# Minibinder variants against a phage tail assembly chaperone

A phenylalanine on a target helix lies in the middle of this binding site, where the minibinder's helices 2 and 3 both reach it. The target is the phage tail assembly chaperone protein (TAC) from Lactobacillales. All structures and mutation effects here come from computation, not experiment.

Target sequence: MIEEQLIERLPKEPTVKQVRLALKFGKDFAQMEKMRTNTTDDVQSMDCYLEVIDSTVEFIKVILKLKPKETSELEEWTMERLIGLAFTLFYKLVNPTGVQTESSLEEVEKK

Starting binder: QRMSERLERAARRAKNPELRRQTRIAARETRVIEEREENGEPLPPNAPIVLLWASYILLYFHFFMPGADLLQ

This is the structural model for those sequences.
């Protein structure tokens, strides 16, 4: 699997359900990082990291309707790669006008 | 320090192409918002969503990629 093929699975017009899932993921992500910074217990901090990973995989799985094999392959990715995909999906779901911005960014980078 | 500048620095540290692209998009969209605020112009309708998304990206870099100075 590569990110471009996965991202293309998103509909051009996300449903309210999909937008709601993306906003919940963003909220849960922020809450988990807040809990992690508020703990002095290293085991609790690791549990928050694990929860971020699991929540991120679940978000991608549900949004893209991944099969079990595809979900397992996703878990072989680096954390940075996983998060990059998740933020891309999040942005496209909550900011549909952002597709125009991506095209403009590519033009700027060529200069 | 402007949020857009923090995002530009974070983008230079990202190794994954997709995360780097998202971070650069966030930097540019945030810069548009910052410049409109400074000029007293109306903000884009999506400004709250852009700022939320950009803050999540910075949060990721703060906690998952060492370099706490990115947020300062």
């Amino acid at each position: 699997m590569i990110e471009e093929q996965l991202i293309e699975r998103l509909p051009k017009e996300p449903t309210v359900k999909q937008v709601r899932l993306a906003l919940k993921f963003g909220k849960d992500f922020a809450q988990m990082e807040k809990m992690r910074t508020n703990t002095t217990d290293d085991v609790q901090s690791m549990d928050c990291y694990l929860e971020v990973i699991d929540s991120t995989v679940e978000f991608i799985k549900v949004i893209l309707k991944l099969k079990p094999k595809e979900t397992s392959e996703l878990e072989e990715w680096t954390m940075e790669r996983l998060i990059g995909l998740a933020f891309t999906l999040f942005y496209k779901l909550v900011n549909p006008t952002g597709v125009q911005t991506e095209s403009s960014l590519e033009e700027v980078e060529k200069k | 320090q402007r949020m857009s500048e923090r995002l530009e620095r974070a983008a230079r540290r990202a190794k994954n192409p997709e995360l780097r692209r998202q971070t650069r998009i966030a930097a540019r969209e945030t810069r548009v918002i910052e410049e409109r605020e400074e000029n007293g112009e109306p903000l884009p309708p999506n400004a709250p969503i852009v700022l939320l998304w950009a803050s999540y990206i910075l949060l990721y870099f703060h906690f998952f990629m060492p370099g706490a100075d990115l947020l300062q």

That phenylalanine is target F87. Each candidate mutates the template, meaning the best binder so far, and is compared with it.

## 1. Q22Y and E29N

On binder helix 2, Q22 hydrogen-bonds to target T88, and E29 to target Y91 and T101. The double mutant ranks worse. The model cannot place it reliably, so lost hydrogen bonds are only a possible cause, and neither mutation can be singled out.

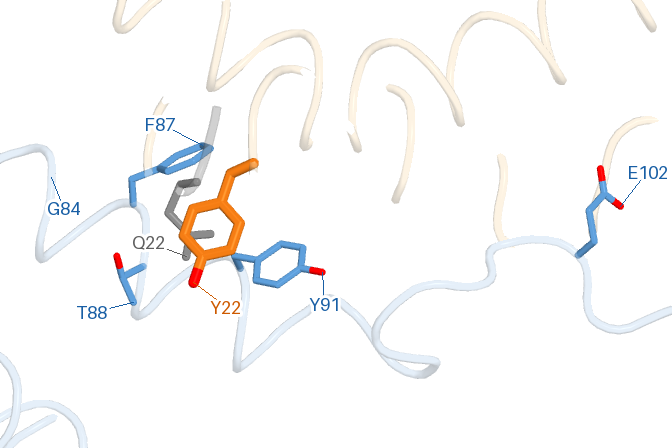
Q22Y, with the old side chain gray, the new one orange, and target residues including F87, T88 and Y91 blue. Only one of the repeated predictions is pictured each time, with dashes for its possible hydrogen bonds; the text goes by what most predictions agree on, which may be fewer bonds.

## 2. H62Y

Binder H62, on helix 3, has no lasting contact with the target. With tyrosine, predicted binding is essentially unchanged. Y62 only grazes target R36, while the binder shifts and loses its hydrogen bond to target T88. The template keeps histidine.

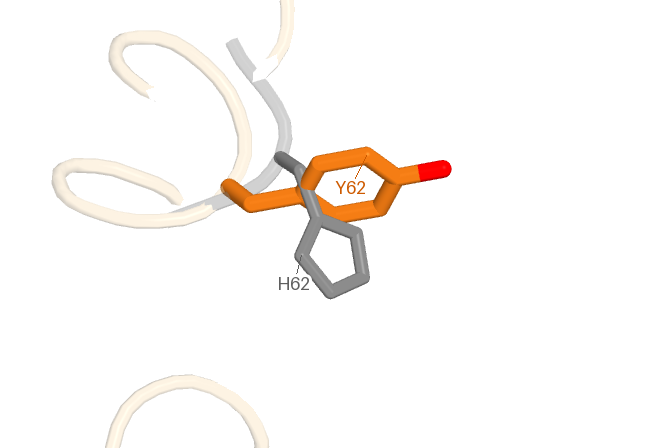
H62Y, with no target residue near enough to draw.

## 3. Y60K and F63T

On helix 3, binder Y60 rests against target I83 and F87, and binder F63 against target E33, R36 and T37. By the model, this candidate is less likely to bind. No trustworthy bound structure emerges. Removing both rings may cost nonpolar packing, but their effects cannot be separated here.

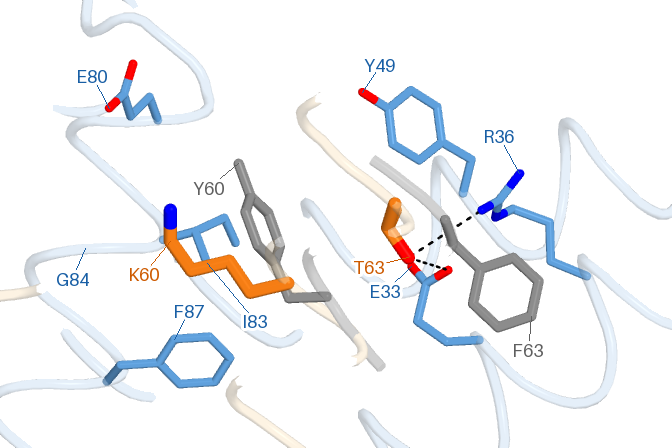
Y60K and F63T, with target residues including E33, R36, I83 and F87.

## 4. R24N

Binder R24, on helix 2, just brushes target L105. The predicted effect of asparagine is neutral, and the mutation is not kept. N24 makes no persistent contact, which suggests a peripheral position.

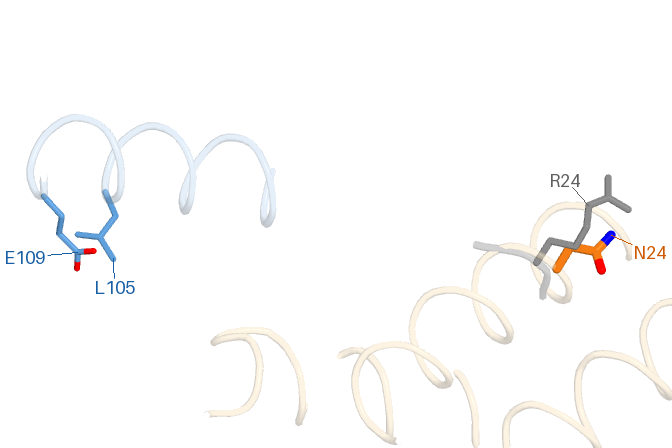
R24N near target L105 and E109.

## 5. E18L

Binder E18, early in helix 2, lies against target T88 and hydrogen-bonds to it. Leucine is predicted to strengthen binding greatly. L18 contacts target E3, I7 and G84, while binder Q22 loses its hydrogen bond to T88 and settles against target F87 and Y91.

Isoleucine and glycine offer a largely nonpolar surface, which probably suits leucine better than a carboxylate, especially beside the acidic E3. E18L enters the template.

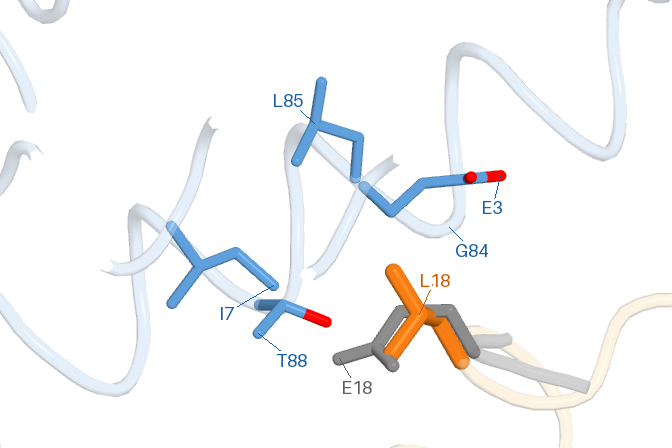
E18L among target E3, I7, G84, L85 and T88.

## 6. N16H and N46T

Both asparagines sit in binder loops. N16 hydrogen-bonds through its backbone to target E80, and N46 bonds to the backbone of target P96. The predicted effect is negative. H16 keeps the E80 bond and adds one to target E3, but T46 has no stable partner. The loss at 46 may outweigh the gain at 16, though neither is tested alone.

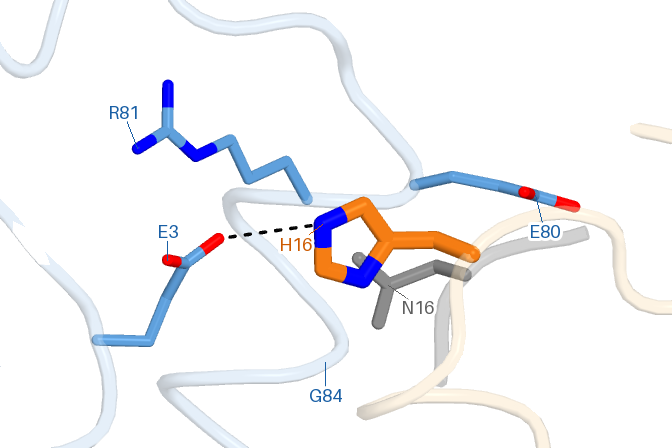
N16H beside target E3, E80, R81 and G84.

## 7. I49Y

Binder I49, on helix 3, touches target V94 and P96. Tyrosine ranks worse. Despite its size, Y49 only skims V94, so this small nonpolar patch seems to prefer a compact aliphatic side chain.

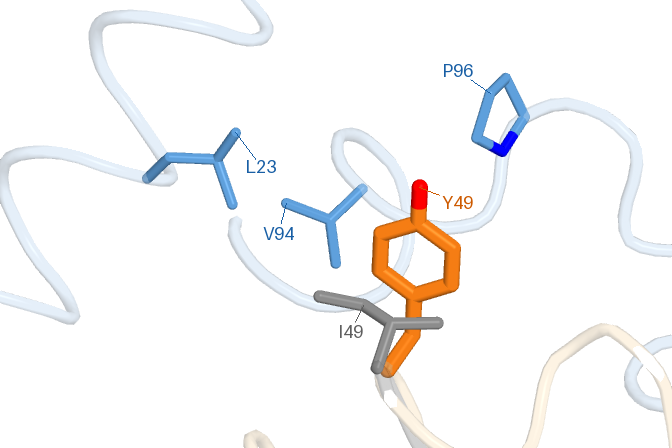
I49Y with target L23, V94 and P96.

## 8. Y56M

Binder Y56, midway along helix 3, hydrogen-bonds to the backbone of target G26 and contacts G26, A30, F87 and F90. The model rates the methionine variant far more likely to bind. M56 gives up the hydrogen bond and nestles among target F25, G26, F29, F87 and F90. Binder Y60, H62 and F64 gain contacts with target F29, R36 and M32, respectively.

A flexible thioether probably fits this phenylalanine-lined pocket better than a rigid phenol, letting the rest of the helix settle. Y56M is carried forward with E18L.

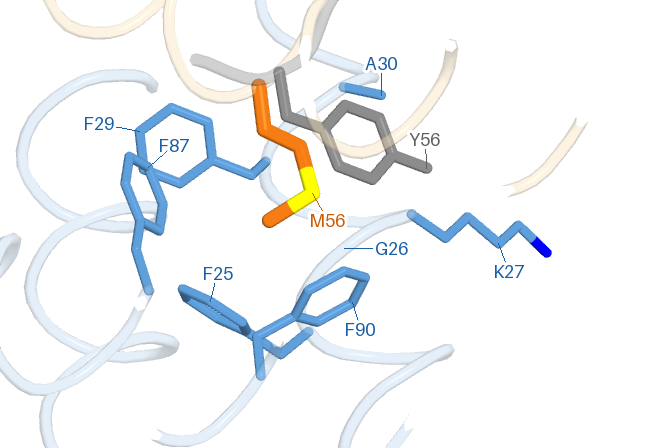
Y56M amid target residues including F25, G26, F29, F87 and F90.

## 9. L18Q

Binder L18 covers target E3, I7 and G84. Glutamine is predicted to weaken binding. Q18 retains E3 and G84 but loses I7, suggesting that the position needs a nonpolar side chain and not merely an uncharged one.

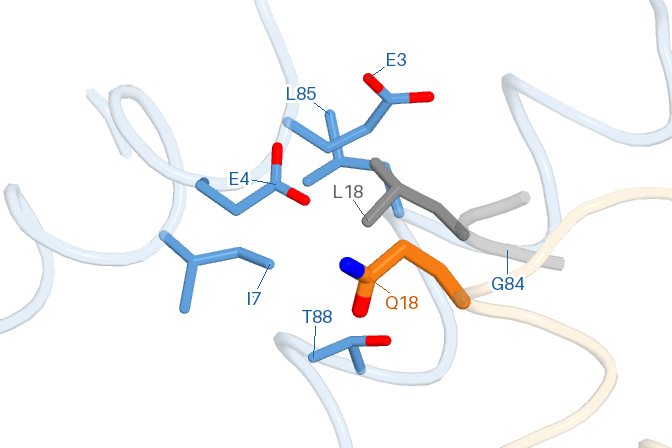
L18Q with target residues including E3, I7 and G84.

## 10. Y60K

The ring of binder Y60 now lies against target F29, I83 and F87. Lysine ranks far worse. K60 still reaches I83 and F87 and adds target E80, but loses F29. A nearby acid apparently cannot compensate for placing a thin, charged chain on this hydrophobic surface.

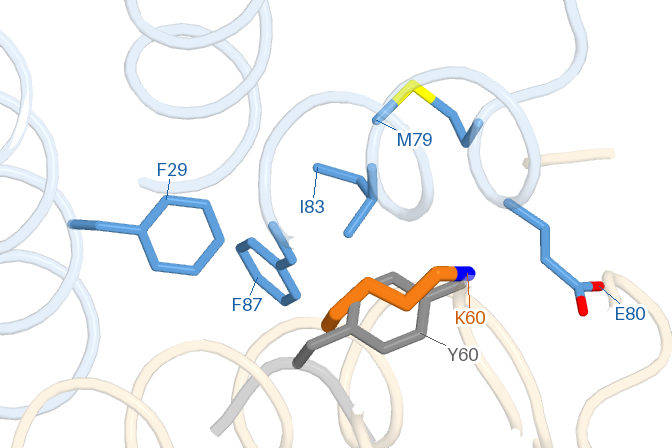
Y60K with target F29, M79, E80, I83 and F87.

## 11. V50A and F63L

On helix 3, binder V50 touches target P96. Binder F63 contacts target M32, M35, R36 and Y49, and its backbone hydrogen-bonds to Y49. The candidate ranks about level with the template and is not adopted.

A50 hardly reaches P96, while L63 keeps the backbone bond and meets target C48, Y49 and V52. Leucine may be an adequate hydrophobic substitute, although opposing effects of the two mutations could also cancel.

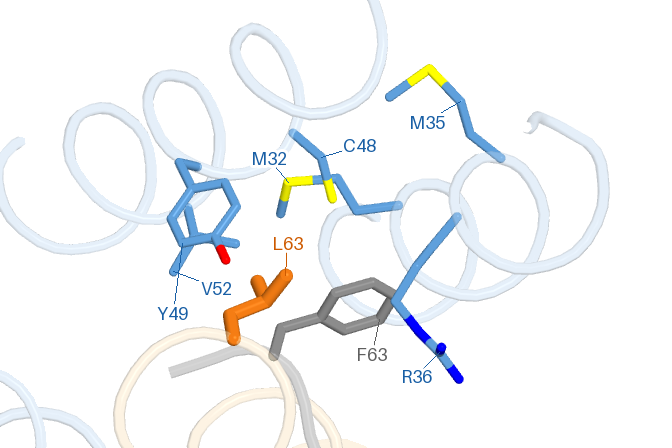
F63L with target M32, M35, R36, C48, Y49 and V52.

## 12. I57W

Binder I57, on helix 3, leans on target F87. Tryptophan has a negative predicted effect. W57 touches both I83 and F87 on the target, but binder L19 and Q22 lose contact with F87. The bulky indole probably crowds its neighbours away from that central ring.

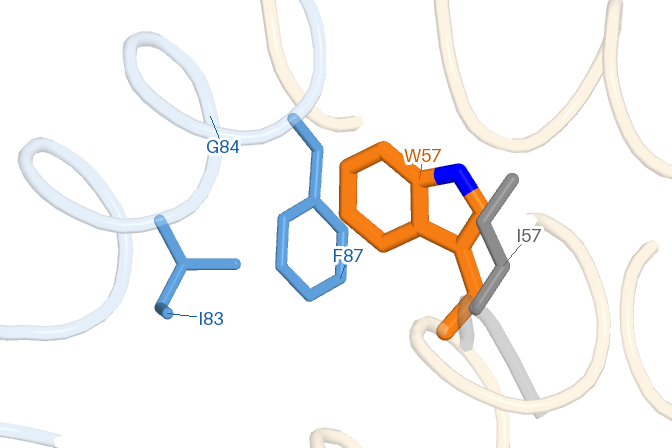
I57W beside target I83, G84 and F87.

## 13. F64K

Binder F64, at the end of helix 3, sits among target M32, Y49, V52 and M79. With lysine, the design is less likely to bind, by the model. K64 finds no lasting partner, the binder shifts, and binder F63 loses its backbone bond to Y49. The pocket seems poorly suited to a charge.

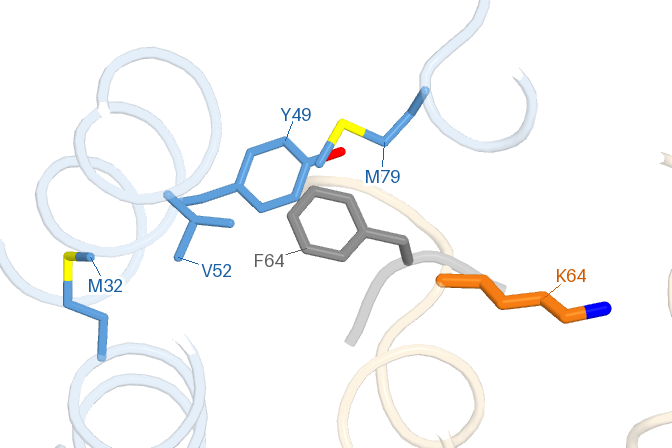
F64K with target M32, Y49, V52 and M79.

## 14. F64A

This mutation trims binder F64, in the same pocket of target M32, Y49, V52 and M79, to a methyl group. Binding is predicted to weaken. A64 does not engage the target, and the F63 backbone bond again disappears. Since alanine is uncharged, lost hydrophobic bulk is a likely explanation for both results at 64.

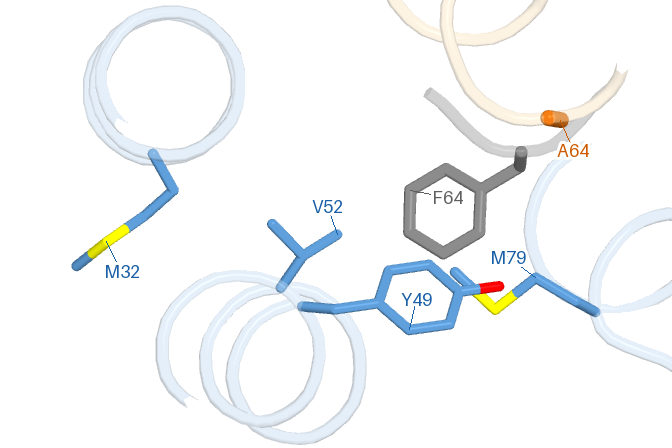
F64A with target M32, Y49, V52 and M79.

## 15. L18A

Alanine shortens binder L18, which spans target E3, I7 and G84. The predicted effect is strongly negative. A18 reaches only G84, and the binder moves on the target. Together with the glutamate and glutamine variants, this suggests that position 18 needs both nonpolar character and enough length to reach I7.

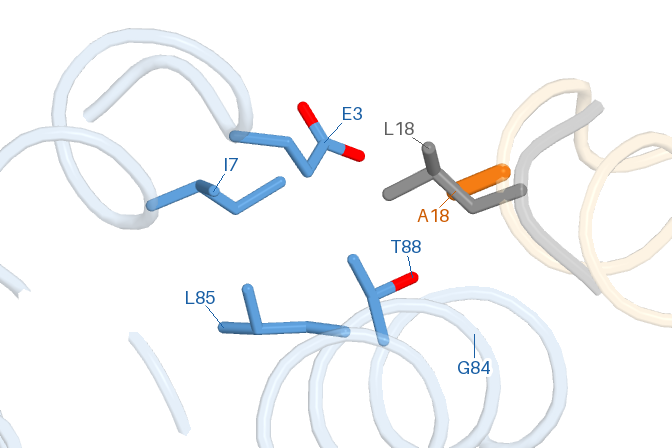
L18A among target E3, I7, G84, L85 and T88.

## 16. W53F and H62Y

On helix 3, binder W53 contacts target F90, Y91 and P96, while binder H62 now touches target R36. The pair ranks better and joins the template. F53 keeps F90 and Y91 and trades P96 for F87, and Y62 stays against R36. Binder N46 exchanges its hydrogen bond to P96 for one to target N95.

The smaller ring at 53 may fit the aromatic cluster more closely. H62Y alone is neutral in candidate 2, but on a different template, so the credit belongs to the pair.

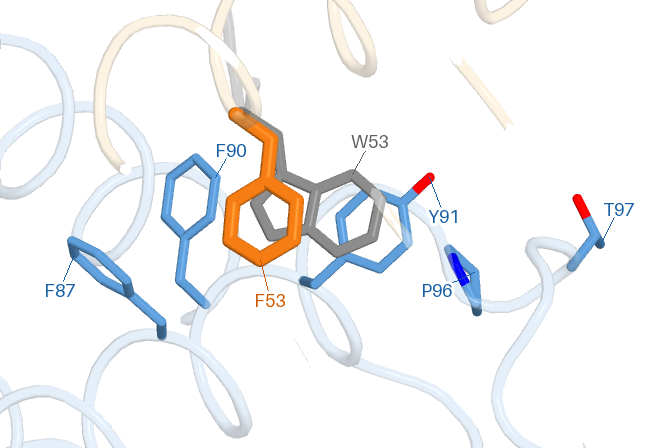
W53F with target F87, F90, Y91, P96 and T97.

## The best design and what the target wants

Candidate 16 is the best overall. It carries E18L, W53F, Y56M and H62Y, ranks far better than the start, and has a confidently predicted interface.

Final binder: QRMSERLERAARRAKNPLLRRQTRIAARETRVIEEREENGEPLPPNAPIVLLFASMILLYFYFFMPGADLLQ

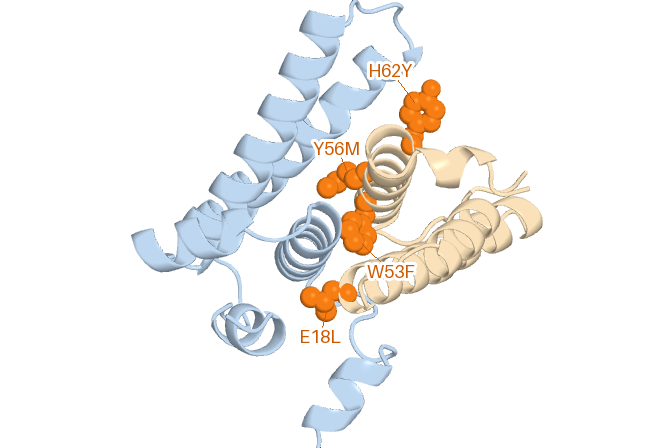
The whole final complex, with the target pale blue, the binder pale orange, and the side chains changed by E18L, W53F, Y56M and H62Y as orange spheres.

The predictions favor a hydrophobic face on binder helix 3, fitted around target F87 and its aromatic neighbours. That means a flexible methionine at 56, a compact isoleucine at 57 and a tyrosine ring at 60, with phenylalanine at 53 favored in combination with tyrosine at 62. Binder position 64 appears to need a large nonpolar side chain for the pocket by target M32 and M79, while 63 accepts leucine, at least alongside V50A. On helix 2, the model prefers leucine at 18, reaching target I7.

The predictions disfavor polar or very small side chains at binder position 18, lysine at 60 or 64, alanine at 64, and bulky aromatics at 49 or 57. They also support keeping the polar binder residues N16, Q22, E29 and N46, though that evidence comes only from paired mutations.